This site asks a binder to satisfy exposed backbone along the edge of a β-strand, cover a small nonpolar patch on the adjoining helix, and accommodate both positive and negative charges nearby. The target is an HMA domain-containing protein from Bacteroidota, and the binder is a nanobody. All structures and binding effects here are computed, not measured.

Target: MIEVFRTNIDTVKEAAVMAGKLAEKLPGSRINFDLEDCDRVLRVEAAFVCPEEVRGLLLASGYHCERLD

Starting nanobody: QVQLQESGGGLVQAGGSLRLSCAASGTIFDDDKMGWYRQAPGKEREFVAAITRGGITKYADSVKGRFTISRDNAKNTVYLQMNSLKPEDTAVYYCAVFDDDEDTLRVDYYWGQGTQVTVSS

Co-folded model of the target and the binder:
Amino acid sequence: MIEVFRTNIDTVKEAAVMAGKLAEKLPGSRINFDLEDCDRVLRVEAAFVCPEEVRGLLLASGYHCERLD
Amino acid sequence: QVQLQESGGGLVQAGGSLRLSCAASGTIFDDDKMGWYRQAPGKEREFVAAITRGGITKYADSVKGRFTISRDNAKNTVYLQMNSLKPEDTAVYYCAVFDDDEDTLRVDYYWGQGTQVTVSS
């Protein structure tokens, strides 16, 4: 299962911190940020992904997170 | 895509040794780090050890002198030699691959499913 999100994360350092936080909640996952993309795309691949949980984790750190279809 | 295959976990008596292995397959970046984290029931996941492709290592204070991380770059495999095991080392051990690239503006973190290590008294 792959869920894709638009974010406003601008730096590799910020994305790396956020990837670590996401990985704590999602064992067996892949967490990918592509910050060259105009949407600053976050991709989360795991057996199960709850989009609301991902959005909540980003919001708690002060970032925008919008699920992309 | 990178796939992670962990092995080597099990049940061991205190003072014993185990060697964990994690093979990564698929496309691997040149300056990736590989490492191990662990999580005991009801606790947060904690860092154990990491190694760069160039062989630079880091260890958590709780495992220094007892655990040794190594990697075989030709096989894209990371190892964790765990000696002098204690009951507090009991946890699920997760293999991880990290690639942070400031030039391409990418972060790519892969996590295994974990392997159980149980250390009995």

Numbering runs sequentially along each chain, without an antibody scheme. The binder's CDR3 starts out paired with the target's strand, in the stretch from G28 to L35. Every change is in CDR3 and is compared with the current lead, initially the starting design.

## Step 1: R106P/Y109G

Binder R106 only grazes target V12, F33 and D34, while Y109 pairs its backbone with target I31. My guess from the modelling is that R106P/Y109G greatly weakens binding. No reliable complex emerges. Proline removes a backbone NH and glycine adds flexibility, either of which could unsettle the paired strand.

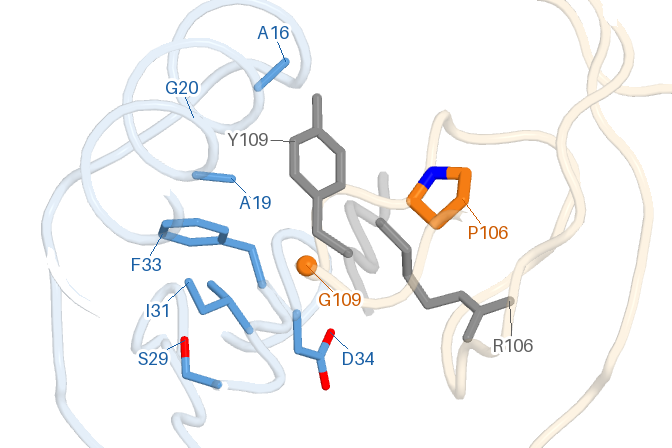
R106P/Y109G near target I31, F33 and D34, with old side chains gray, new ones orange and target residues blue. Here and below, any dashes link polar atoms that lie close in one sampled model; the text follows the consensus of the predictions, so the two can differ.

## Step 2: L105I/D108G

Binder L105 rests against target L35 and E36 and hydrogen-bonds backbone to backbone with L35. D108 forms a salt bridge with target R30 and touches N32. All told, the L105I/D108G variant is predicted to bind far more weakly, with no dependable placement. Losing the salt bridge is a plausible cause, though isoleucine's branching may contribute.

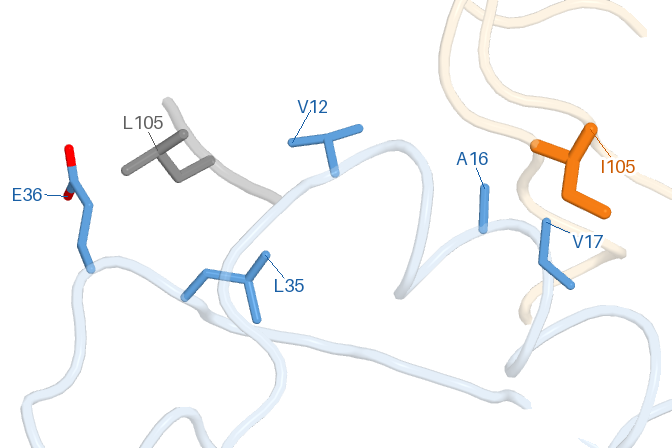
L105I, overlaid on the earlier design's pose, near target L35 and E36.

## Step 3: Y109H/Y110S

Binder Y109 pairs with target I31, and Y110 lies against target R30 and hydrogen-bonds to it. Following Y109H/Y110S, predicted binding is sharply reduced, and the model cannot settle on a complex. Serine is probably too small to cover the arginine as a ring does, but this pair cannot separate the two changes.

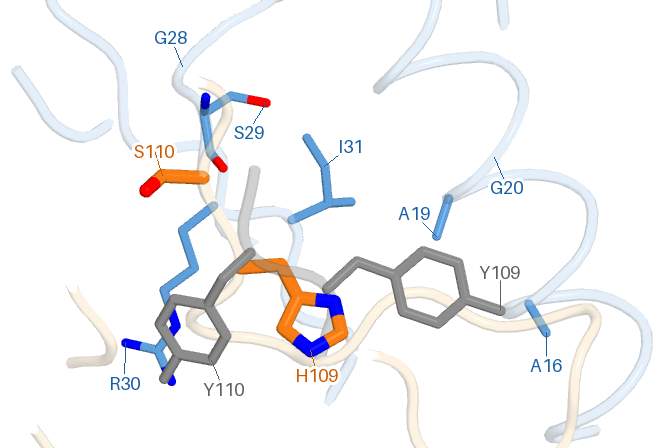
Y109H/Y110S, overlaid on the earlier design's pose, near target R30 and I31.

## Step 4: T104L/L105G

Binder T104 brushes target E36, and L105 meets L35 and E36. Given T104L/L105G, the binder is expected to bind about as well as before, so the current lead stays. L104 remains marginal, while G105 gives up the side-chain packing but keeps the backbone bond to L35. That bond may matter more than the leucine, unless L104 is compensating.

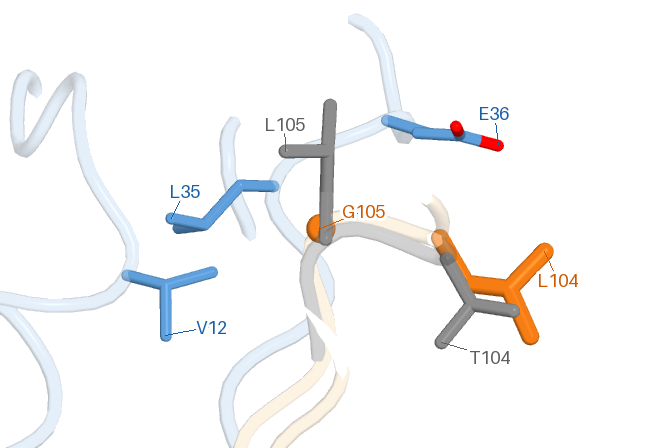
T104L/L105G beside target V12, L35 and E36.

## Step 5: V107I/D108K

Binder V107 nestles among target V12, A15, A16 and F33, with backbone hydrogen bonds to N32 and F33. D108 pairs with target R30. V107I/D108K leaves a much weaker predicted binder that cannot be placed reliably. Lysine would put like charges together at R30, and isoleucine may crowd the valine's niche.

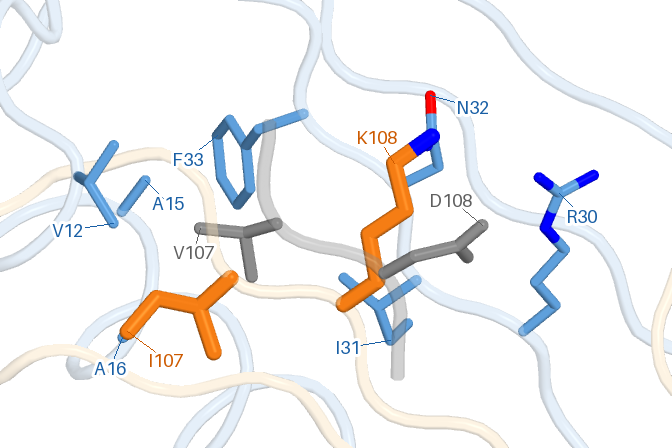
V107I/D108K, overlaid on the earlier design's pose, near target V12, R30 and F33.

## Step 6: D100E/L105P

Binder D100 lightly touches target V12 and A16, and L105 holds the backbone link to target L35. From the calculation, my guess is that D100E/L105P weakens binding severely. No convincing arrangement is found. Proline restricts the backbone and cannot donate a hydrogen bond, so it is the likelier culprit, although D100E is not tested alone.

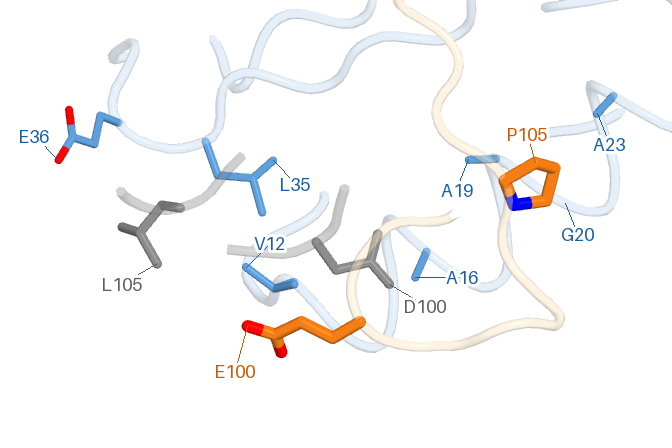
D100E/L105P, overlaid on the earlier design's pose, near target V12, A16 and L35.

## Step 7: T104N

Binder T104 sits at the fringe, just reaching target E36. All told, T104N is predicted to bind more strongly, and it becomes the current lead. Asparagine touches E36 just as lightly, while the binder's framework R45 gains contact with target E24. The local contacts do not explain the gain; a shift in loop preference is possible.

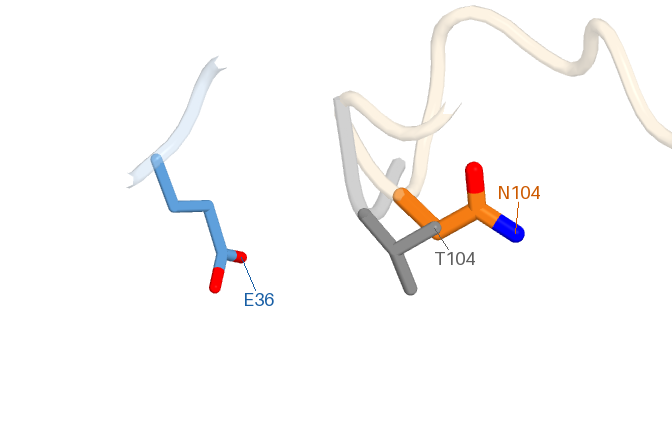
T104N beside target E36.

## Step 8: V107G/Y109D

In the current lead, binder V107 contacts target V12, A15 and F33, and Y109 covers target A16 and A19. Both also pair with the strand's backbone. Following V107G/Y109D, computed binding falls steeply, and no trustworthy complex remains. The pair probably strips nonpolar cover from the helix and brings a charge against its alanines.

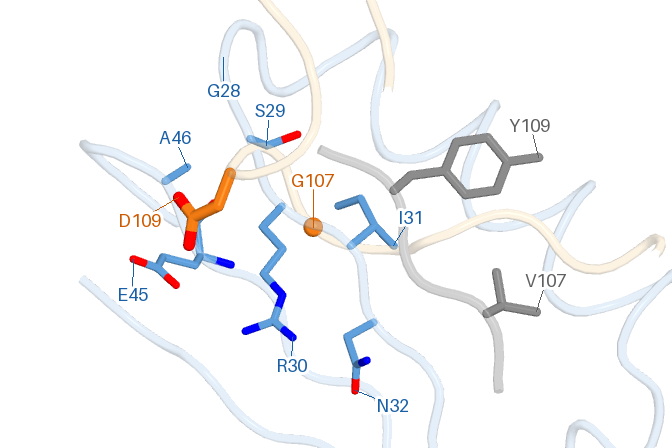
V107G/Y109D, overlaid on the earlier design's pose, near target R30, I31 and N32.

## Step 9: D101E/D108T

Binder D101 skims target V12. D108 bridges to target R30 and now also hydrogen-bonds to N32. With D101E/D108T, the model suggests the binder will bind far worse, and its position becomes uncertain. Threonine suits strands but has no charge to offer R30, which may outweigh the conservative change at 101.

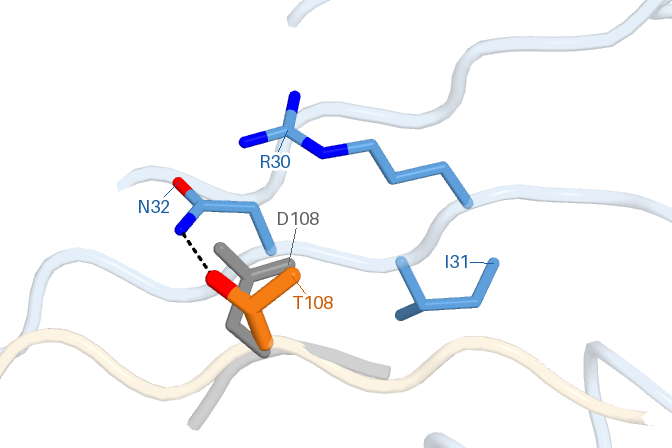
D108T near target R30, I31 and N32.

## Step 10: N104R/Y109H

Binder N104 is in faint contact with target E36, while Y109 covers A16 and A19 and pairs with I31. N104R/Y109H leaves a stronger predicted binder, and both changes carry forward.

H109 keeps tyrosine's contacts, so a smaller ring appears sufficient, casting more suspicion on Y110S in step 3. R104 still only grazes E36, though their opposite charges could help. Binder V107 regains target A16 and its backbone bond to N32, and binder Q113 meets target G28. Meanwhile, binder Q1 loses a hydrogen bond to target E45, and binder R45 loses contact with target A23 and a backbone bond to E24. Neither change can take sole credit.

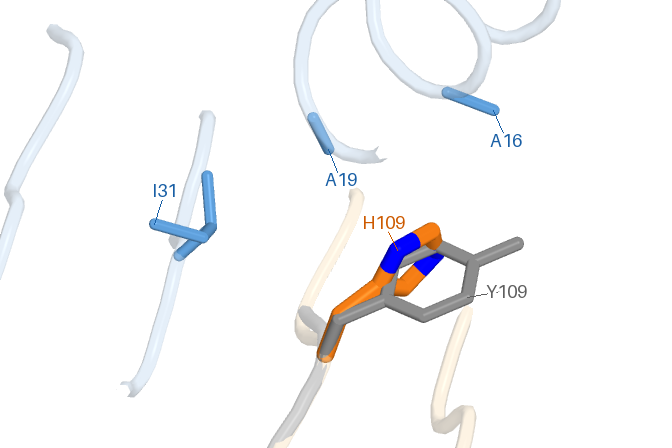
Y109H beside target A16, A19 and I31.

## Step 11: D101S/L105Y

Binder D101 is at the margin of target V12, and L105 lies against target L35 and E36. My guess, based on the prediction, is that D101S/L105Y weakens binding greatly. The complex is no longer well defined. Tyrosine may be too bulky here, though serine could also disturb the loop.

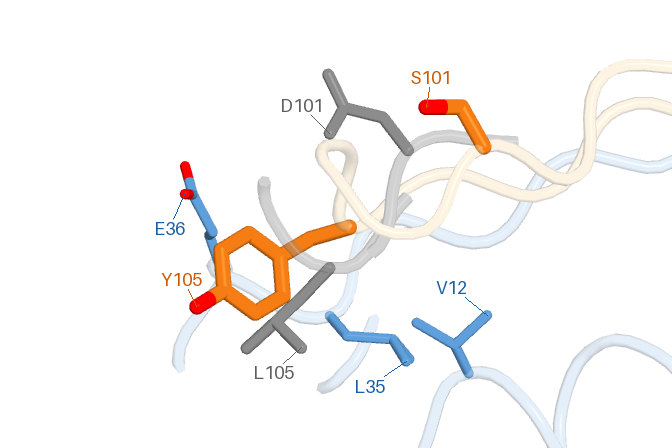
D101S/L105Y near target V12, L35 and E36.

## Step 12: D101N/D103A

Binder D101 and D103 have only glancing contact with target V12 and E36, respectively. All told, the D101N/D103A variant is modelled to bind more strongly and becomes the current lead. Both positions stay peripheral, and binder D108 regains its hydrogen bond to target N32. Removing two negative charges may ease repulsion within the acidic loop or with the target's acidic D34 and E36.

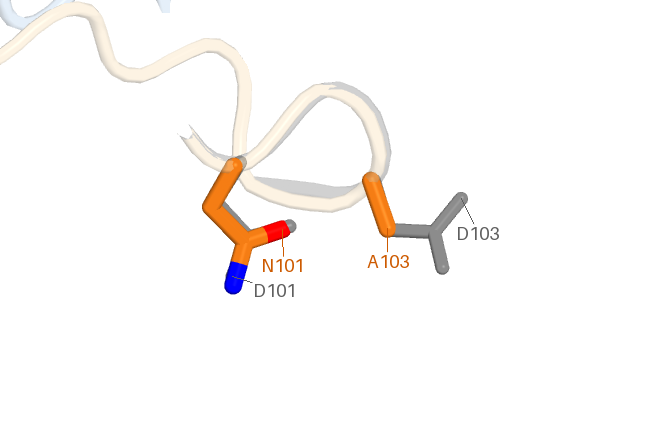
D101N/D103A, with no target residue close enough to be drawn.

## Step 13: E102Q/Y110Q

Binder E102 leans on target V12, and Y110 both covers and hydrogen-bonds to target R30. Following E102Q/Y110Q, predicted binding is reduced. Both glutamines keep the packing contacts, but the hydrogen bond from 110 to R30 disappears, and binder D108 loses hold of target N32. This suggests that tyrosine helps organize the polar contacts around R30, although E102Q may share responsibility.

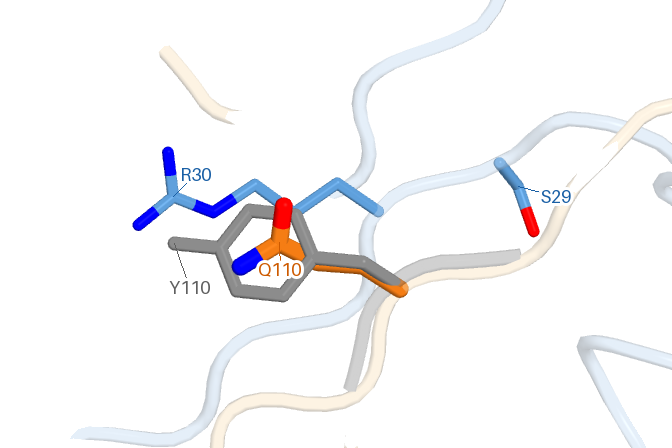
Y110Q beside target S29 and R30.

## Step 14: R106L

Binder R106 makes only slight contact with target V12, N32 and F33. Given R106L alone, the binder is expected to bind far worse. Leucine settles against target D34, the binder shifts, and its V107 loses target A16. Arginine may supply a favorable charge near D34 or support the loop's shape, so sparse contacts do not make a residue dispensable.

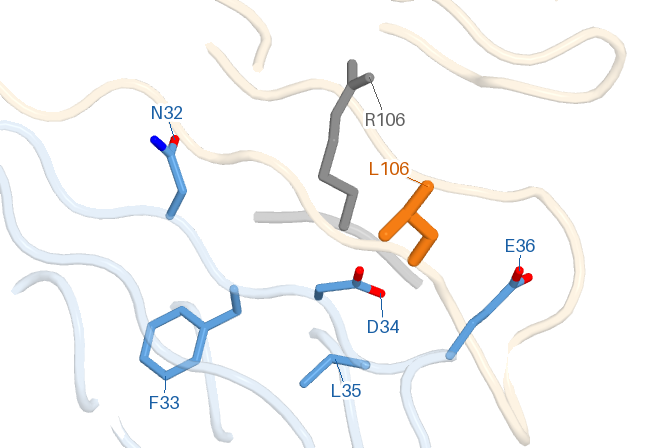
R106L near target N32, F33 and D34.

## Step 15: E102L/Y110I

Binder E102 contacts target V12, and Y110 engages target R30. E102L/Y110I leaves a far weaker binder in the prediction, with no credible binding geometry. Isoleucine offers R30 neither a ring nor a hydroxyl, and any benefit from leucine beside V12 is not apparent.

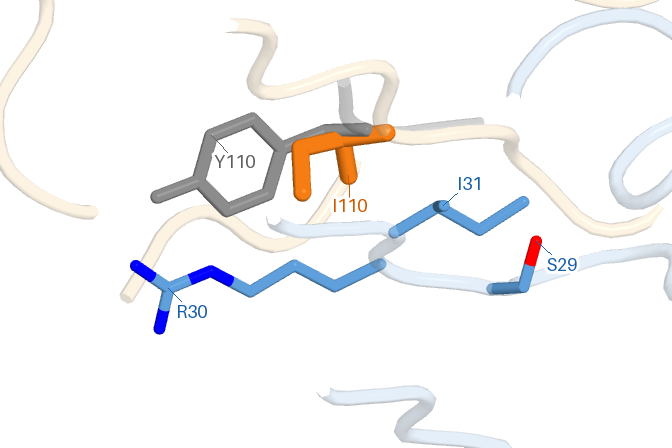
Y110I, overlaid on the earlier design's pose, near target S29, R30 and I31.

## Step 16: D108N/Y110F

Binder D108 and Y110 both grip target R30, and D108 also bonds to N32. My guess from the model is that D108N/Y110F weakens binding, so the current lead stays. N108 trades the salt bridge for a hydrogen bond and loses N32. F110 keeps the packing but lacks the hydrogen bond. Preserving shape is apparently not enough when charge and hydroxyl go together.

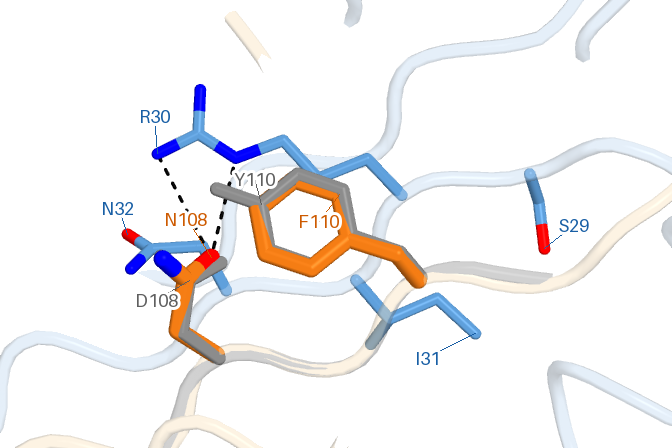
D108N/Y110F near target R30 and N32.

## What the target wants

The best design comes from step 12 and carries D101N/D103A/T104R/Y109H relative to the start. It is predicted to bind far better than the starting nanobody, with a confidently modelled interface.

Final nanobody: QVQLQESGGGLVQAGGSLRLSCAASGTIFDDDKMGWYRQAPGKEREFVAAITRGGITKYADSVKGRFTISRDNAKNTVYLQMNSLKPEDTAVYYCAVFDDNEARLRVDHYWGQGTQVTVSS

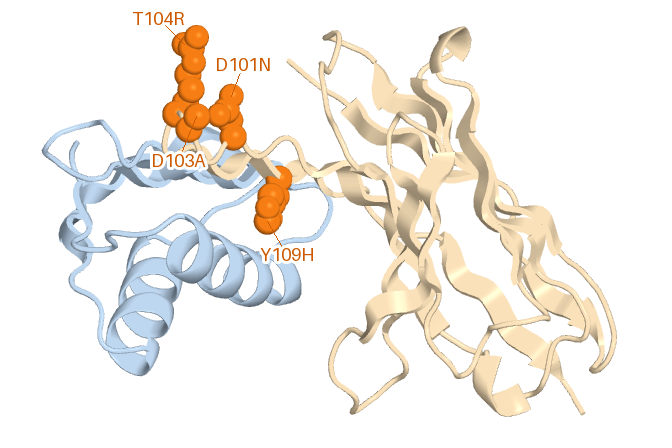
The whole final complex, with the target pale blue, the binder pale orange and side chains that differ from the start as orange spheres.

The predictions favor a binder that extends the target's sheet. Binder L105, V107, H109, W111 and G112 pair their backbones with target L35, F33, I31, S29 and G28, respectively. Toward the helix, they favor a compact nonpolar valine at 107 against V12, A15 and A16, and a ring at 109 over A16 and A19, with W111 covering A23. Target R30 appears best served by aspartate at 108 and tyrosine at 110. Every variant altering either fares worse, although each includes a second change.

The predicted gains all involve the loop's fringe at 101, 103 or 104, where the final design has less negative charge. The predictions argue for keeping R106, and against proline in the paired stretch, glycine at 107–109, a bulky ring at 105, and positive charge facing R30. Apart from R106, these cautions rest on paired changes.